Fitting a helical binder to a fibronectin type III domain

How does a small helical protein grip a surface where aromatic rings lie among charged side chains? Covering the rings can exclude water, but covering a charge is costly unless it finds a partner. That is the problem posed by this site, made mostly of strands, on a fibronectin type III domain protein from [Eubacterium] siraeum CAG:80.

The target sequence, possibly one domain of the protein: MRIAGKTRIPNVAKFTGSAVSASAVKLDWSKNDKATGYVIEQYKGGRWTEIKAVDNDVTEITVEGLAKGTAYTFRIKSVKTVDGADKSSEYASVKVKTAE

The starting binder, an 81-residue minibinder: GPLPEPSEDERNDFRSMVRTSVNFDPKYAEHLKALAKAAHGSEAARRRALAGLDENDQGMFMDMVEKYPEYFKDYIDKELQ

Computed backbone of the complex, before any changes:
């Protein structure tokens, strides 16, 4: 898969968020067979902050410590490390609200 | 020097954020259209367009429109007409 001016691995598909509780949300996505892992970021404090990096056998996480009834924005990219070379996908984003 | 246009990655991230926000709550479309109308206006006009959204969302969209007002307006006008 090529994107203009770069060789990239495919983007993460079906990136979804759902409330688990008033303090937690679940993020889940489809496995990308071209990836060796994923990086998940949260938008907070005016910037994207990495909150988790996981291996390709992980397709869901729970984000805890959140405020109740609050909308949060996350993004995910696929990553692949082969022979010391790193490739990544574009990001996919989701917005999800914790329970009240 | 300043960047007159967003990079390919910045464009993709922006488009993803707009779509996820509108999918999350359709009122985001009205706020983003109002922000597009204020893209070349005062900061106060842009803040009024975003008023009522979550504070993080207000900051997120303000950053986008301030960096790339022409791109922001053109994309929103096309996407959310």
């Amino acid at each position: 898969m090529r994107i203009a001016g770069k060789t990239r691995i495919p983007n993460v598909a079906k990136f979804t968020g759902s409330a688990v509780s008033a303090s937690a949300v679940k993020l889940d996505w489809s496995k990308n067979d071209k990836a060796t892992g994923y990086v998940i970021e949260q938008y907070k404090g005016g910037r994207w902050t990495e909150i988790k990096a996981v291996d390709n056998d992980v397709t869901e996480i729970t984000v805890e410590g959140l405020a109740k009834g609050t909308a949060y924005t996350f993004r995910i990219k696929s990553v692949k490390t082969v022979d010391g070379a790193d490739k990544s996908s574009e990001y996919a984003s989701v917005k999800v609200k914790t329970a009240e | 020097g300043p960047l007159p246009e967003p990079s390919e990655d910045e464009r993709n991230d922006f488009r993803s954020m707009v779509r996820t926000s509108v999918n999350f709550d359709p009122k985001y479309a009205e706020h983003l259209k109002a922000l597009a109308k204020a893209a070349h206006g005062s900061e106060a006009a842009r803040r009024r367009a975003l008023a009522g959204l979550d504070e993080n969302d207000q900051g997120m969209f303000m950053d986008m429109v301030e960096k790339y007002p022409e791109y922001f307006k053109d994309y929103i006008d096309k996407e959310l007409q």

Every structure and binding effect described here is a computed prediction, not a measurement. Each mutation is made in the binder, on the best design so far, and is judged against it.

Asp57, in the binder's fourth helix, forms a salt bridge with the target's Lys95. What happens with D57L?

Result: The design scores far below the start and has no reliable placement on the target. Leucine cannot pair with a charge, so losing the bridge is the likely cause.

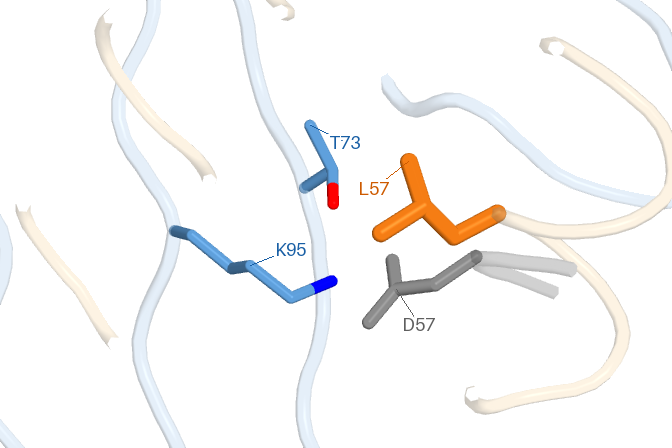
D57L near Thr73 and Lys95, with the old side chain in gray, the new one in orange and target residues in blue. Each close-up shows one of several predicted models, with close polar atoms joined by dashes; a bond that most other predictions lack is treated as absent in the text.

Phe24, in the binder's first helix, rests against the target's Ala71, Lys95, Val96 and Lys97. What does adding a hydroxyl with F24Y do?

Result: It scores about level, so phenylalanine stays. Tyrosine keeps Ala71 and Lys95 but leaves the other two, and the similar ring apparently suffices.

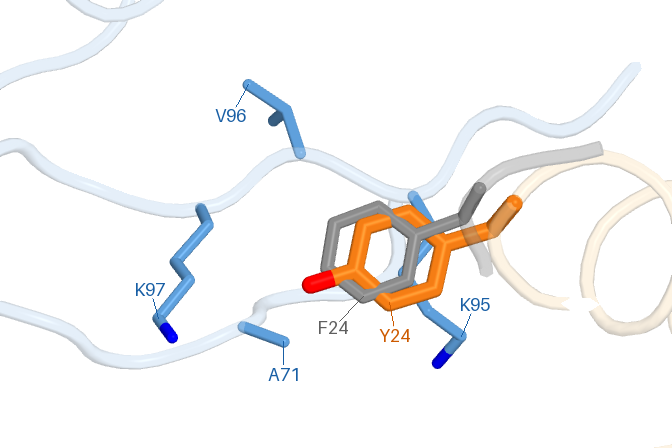
F24Y with target Ala71, Lys95, Val96 and Lys97.

The same ring lies against two target lysines. How does an acid, F24E, fare there?

Result: The mutation is predicted to weaken binding, and the binder's position becomes uncertain. The lysines' hydrocarbon stems may be what this position uses, more than their charges.

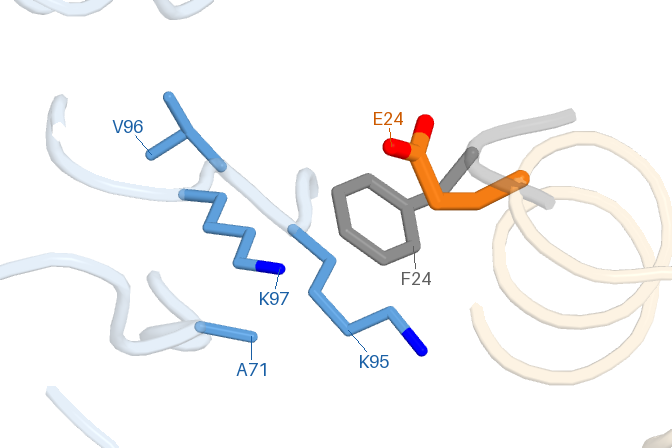
F24E with target Ala71, Lys95, Val96 and Lys97.

Tyr28, in the binder's second helix, also leans on the target's Lys95. What follows from Y28N?

Result: The design scores far below the start. No dependable bound arrangement emerges, so contacts cannot tell us why, though asparagine's weak tendency to form helices may contribute.

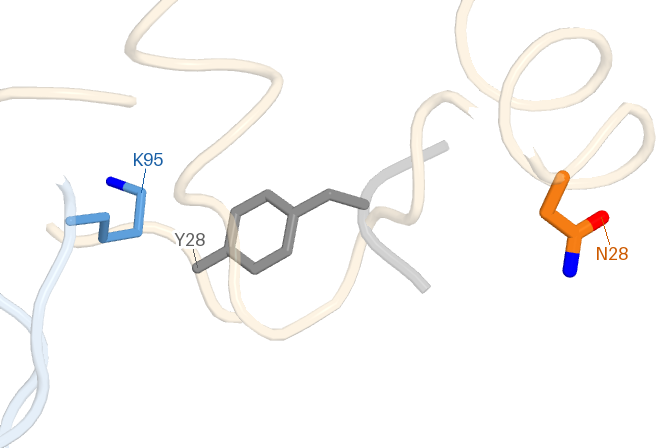
Y28N laid onto the earlier design's pose, with target Lys95.

Thr20, in the first helix, touches the target's Ser93 and Val94 and hydrogen bonds to the Lys95 backbone. What does trimming it with T20A do?

Result: It scores far above the start and becomes the best design so far. Alanine gives up that hydrogen bond but keeps Ser93 and Val94. The binder shifts: its Asp13 and Ser16 reach the target's Trp48, Ser16 gains a backbone hydrogen bond with Ser93, and its Glu8 leaves the like-charged Glu90. A small, unbranched side chain probably lets the helix seat better.

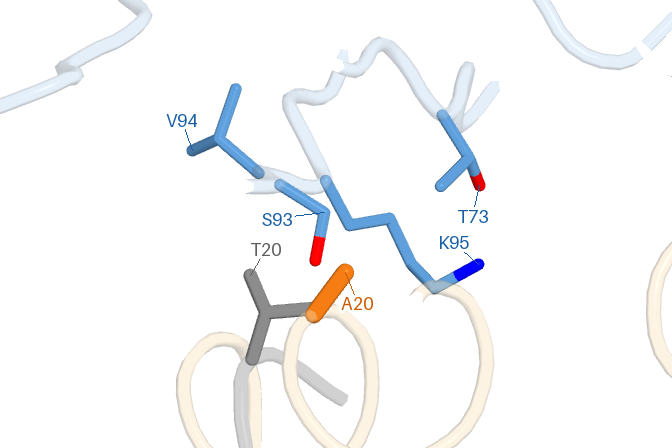
T20A with target Thr73, Ser93, Val94 and Lys95.

The binder's Ser16 now touches Trp48 and hydrogen bonds with Arg75 and Ser93 on the target. With that arginine nearby, how does S16D fare?

Result: Predicted binding weakens. Aspartate only grazes Tyr91 and Ser93 and makes no bridge to Arg75, suggesting that it does not fit serine's niche.

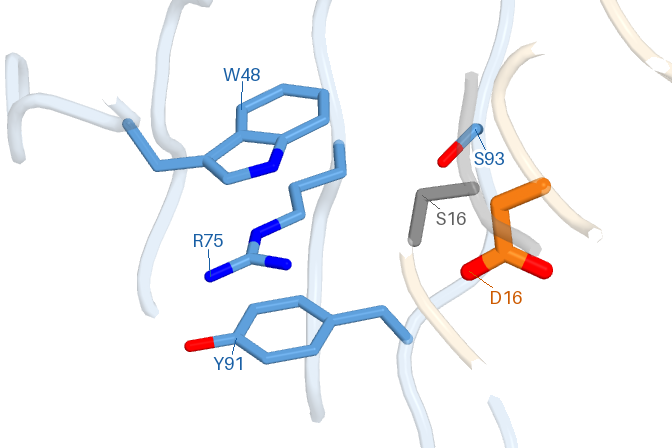
S16D with target Trp48, Arg75, Tyr91 and Ser93.

What if that serine takes the opposite charge, through S16K?

Result: This also scores below the best design so far. Lysine reaches the target's Glu90 and the Tyr91 backbone, but the binder moves, and its Asp13 loses Trp48 while its Met17 loses Tyr43 and Thr73. The new salt bridge seems not to repay the lost packing.

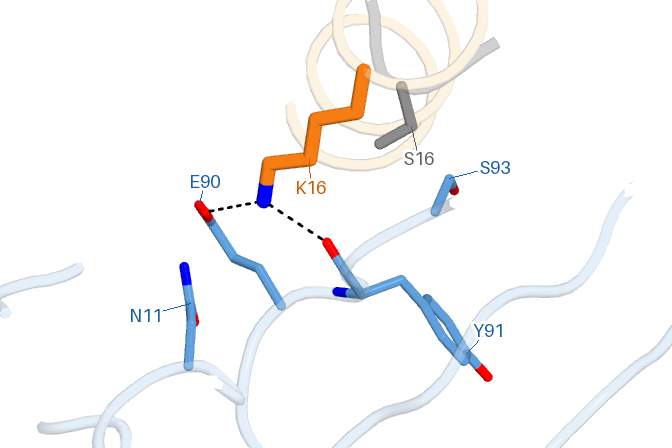
S16K with target Asn11, Glu90, Tyr91 and Ser93, the old binder laid onto the new pose.

Asn56, in the fourth helix, just brushes the target's Thr70. What does a large ring, N56Y, bring?

Result: The design scores far lower. Tyrosine only skims the target's Tyr43, Gly45 and Gly46, and the binder's Ser21 loses a hydrogen bond to Lys95. These small changes do not explain so large a drop.

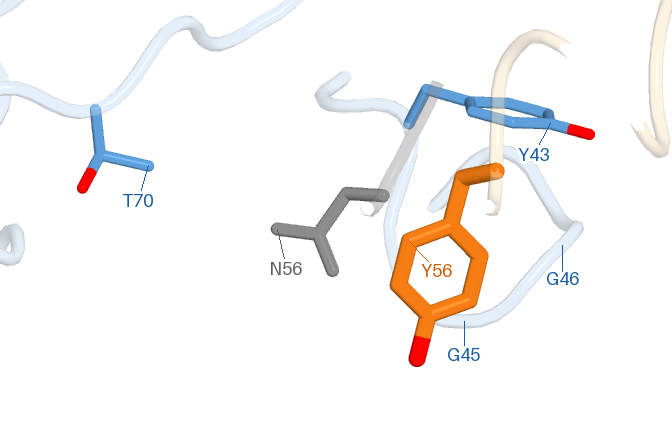
N56Y with target Tyr43, Gly45, Gly46 and Thr70.

The binder's Asp13 lies against the target's Trp48 and pairs with Arg75. What happens with the nonpolar D13I?

Result: It is predicted to weaken binding greatly. Isoleucine touches Arg75 and Tyr91, while the binder's Ser16 loses Trp48 and its backbone bond with Ser93. Covering the arginine while removing its counter-charge is probably costly.

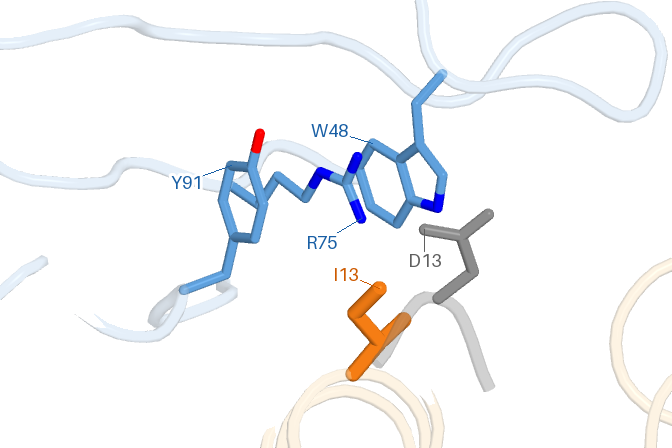
D13I with target Trp48, Arg75 and Tyr91.

Asp63, in the fourth helix, has no lasting contact with the target. Does reversing its charge with D63R matter?

Result: The design scores above the best so far, and Arg63 is carried forward. It has no lasting contact either, so the interface offers no direct explanation. Arginine may stabilize the helix or improve the acidic binder's charge balance.

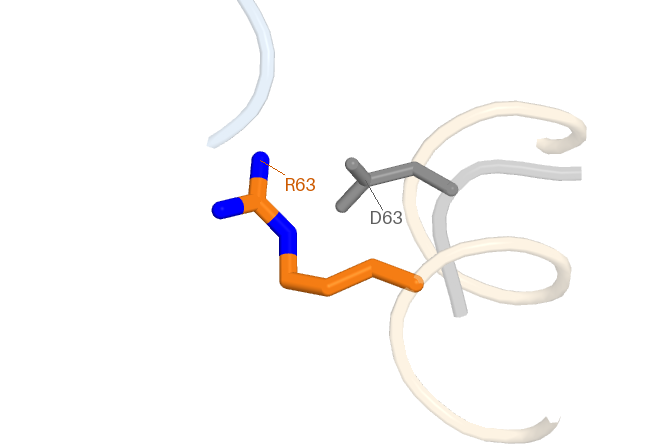
D63R, with no target residue close enough to be drawn.

The binder's Ser21 now makes only slight contact with the target's Lys95. What does S21N change?

Result: It is predicted to strengthen binding and joins T20A and D63R in the best design so far. Asparagine hydrogen bonds to Lys95, probably helped by its longer reach, although the binder's Met17 loses Thr73 and its Phe24 loses Ala71.

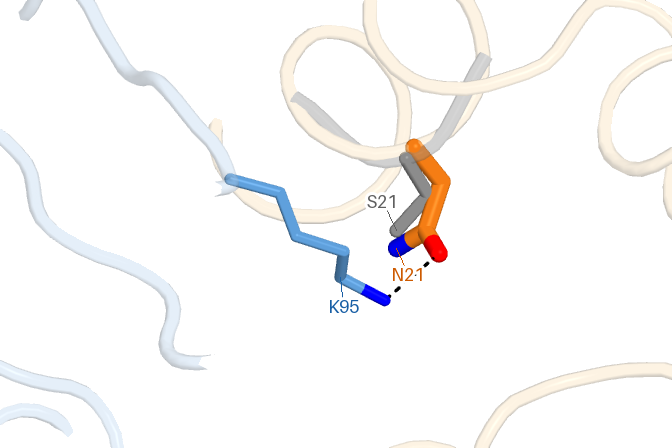
S21N with target Lys95.

The binder's Ala20 sits against the target's Ser93 and Val94, with a backbone hydrogen bond to Ser93. How does the more hydrophobic A20V compare?

Result: It scores far below alanine. Valine touches both residues, but the hydrogen bond goes, the binder shifts, and its Asp13 and Ser16 leave Trp48. Valine branches next to the backbone, as threonine does, and both seem too bulky here.

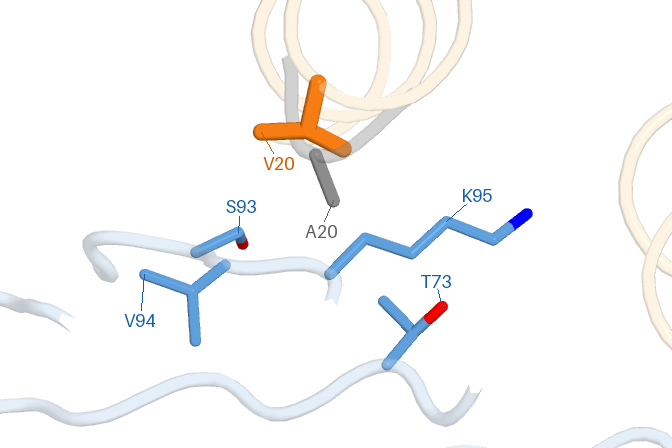
A20V with target Thr73, Ser93, Val94 and Lys95.

In the best design so far, Arg63 lightly brushes the target's Tyr43 and Gly46. What does removing its side chain with R63G do?

Result: Predicted binding falls sharply, and glycine makes no persistent contact. So little contact is lost that helix stability is a likelier reason: glycine and the original aspartate both favor helices less than arginine does.

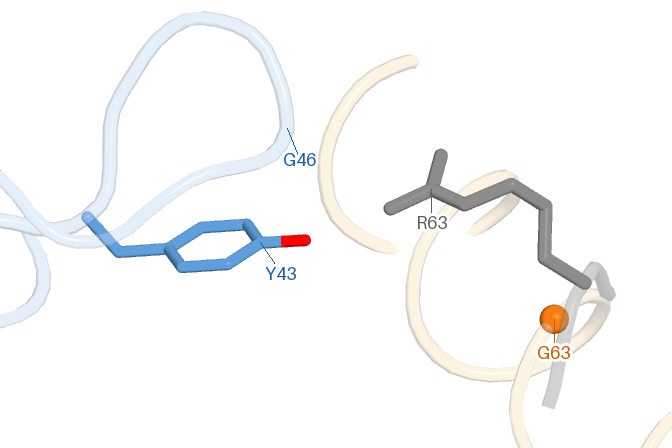
R63G with target Tyr43 and Gly46.

Met60, in the same binder helix, lies against the target's Tyr43. What about the shorter M60V?

Result: The design scores below the best so far, although valine still meets Tyr43. Flexible methionine may mold to the ring better, and it also suits a helix better.

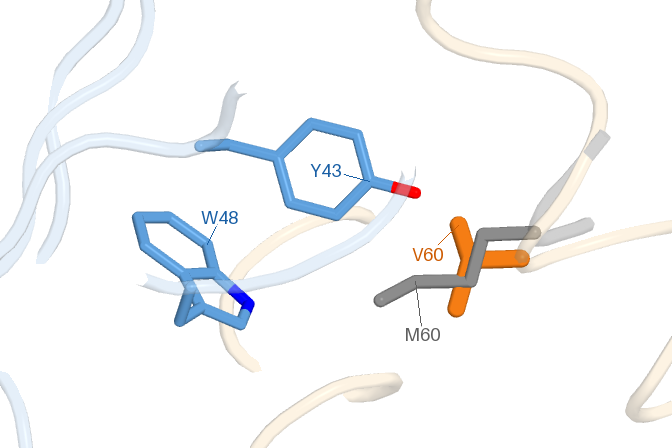
M60V with target Tyr43 and Trp48.

The binder's Tyr28 by now only grazes the target's Lys95. What follows from Y28A?

Result: The design scores about the same, and tyrosine is kept. Alanine is out of contact; the binder's Phe24 regains Ala71, while its Asn21 loses the bond to Lys95. The ring looks dispensable here, so the earlier drop with Y28N may reflect asparagine itself or the different binder it was tried in.

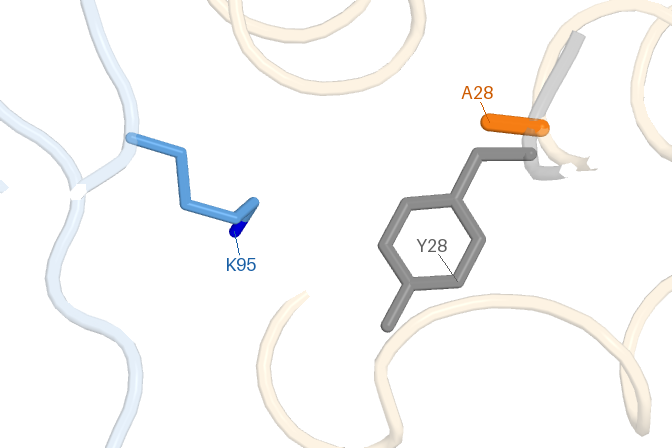
Y28A with target Lys95.

The binder's Phe24 now rests on the target's Lys95 and Lys97. How does a larger ring, F24W, fare?

Result: It is predicted to weaken binding. Tryptophan touches the same lysines, so the contacts leave this unexplained, though a six-membered ring, as in phenylalanine or tyrosine, may simply fit better.

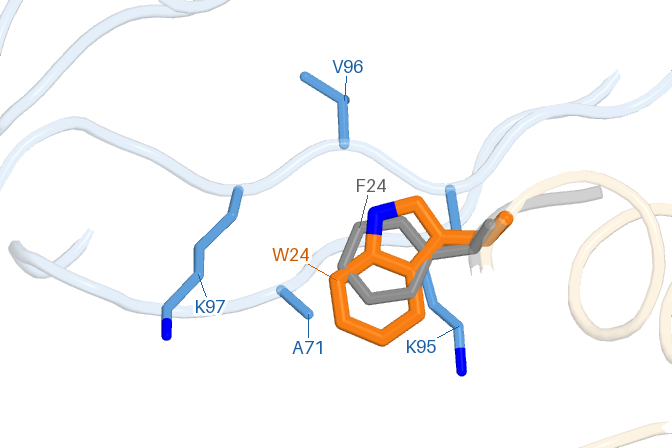
F24W with target Ala71, Lys95, Val96 and Lys97.

Arg15, in the binder's first helix, forms a salt bridge with the target's Glu90. What does R15F do?

Result: The design scores far below the best so far. Phenylalanine finds no stable partner, so a charge pair is probably traded for an exposed nonpolar ring.

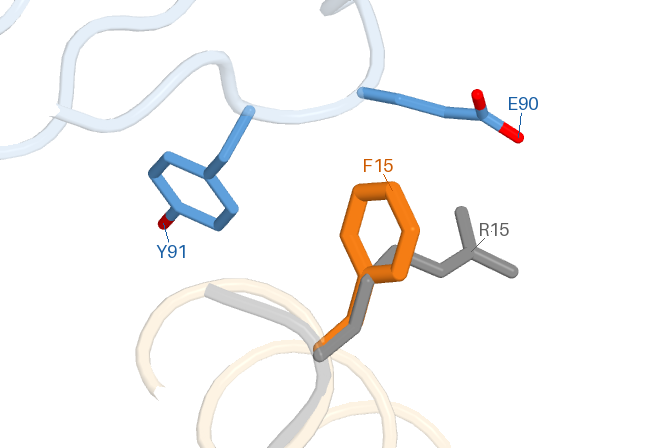
R15F with target Glu90 and Tyr91.

The best design overall carries T20A, S21N and D63R. It scores far above the start, and its interface is predicted with confidence.

Its sequence: GPLPEPSEDERNDFRSMVRANVNFDPKYAEHLKALAKAAHGSEAARRRALAGLDENDQGMFMRMVEKYPEYFKDYIDKELQ

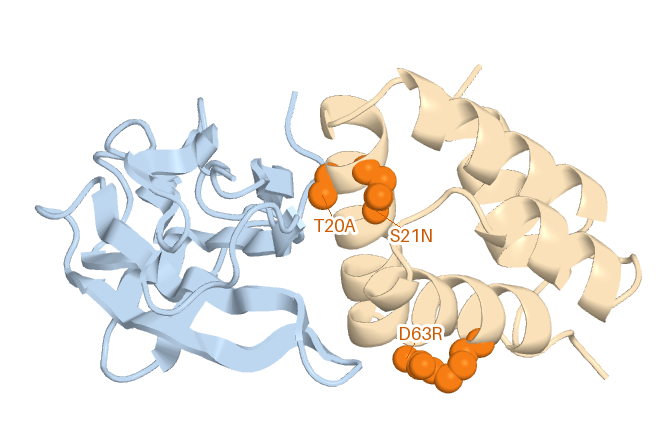
The final complex, with the target in pale blue, the binder in pale orange and side chains that differ from the start as orange spheres.

What, then, does this target want? The predictions favor a helix seated closely against its Trp48, Ser93 and Val94, with small residues facing them: serine at binder position 16 and alanine at 20. They favor partners for the target's charges, with the binder's Asp13 at Arg75, Arg15 at Glu90, and Asp57 and Asn21 at Lys95. Around these, the favored packing comes from a phenylalanine-sized ring at binder position 24 against the target's lysines and from methionine at 60 against Tyr43. Arginine is preferred at binder position 63, despite little contact.

The predictions argue against branching at binder position 20, charge at 16, an acid or a larger ring at 24, tyrosine at 56, and helix-weakening choices such as asparagine at 28 or glycine at 63. They also discourage trading a salt bridge for a hydrophobic side chain, which brings a large predicted loss wherever it is tried.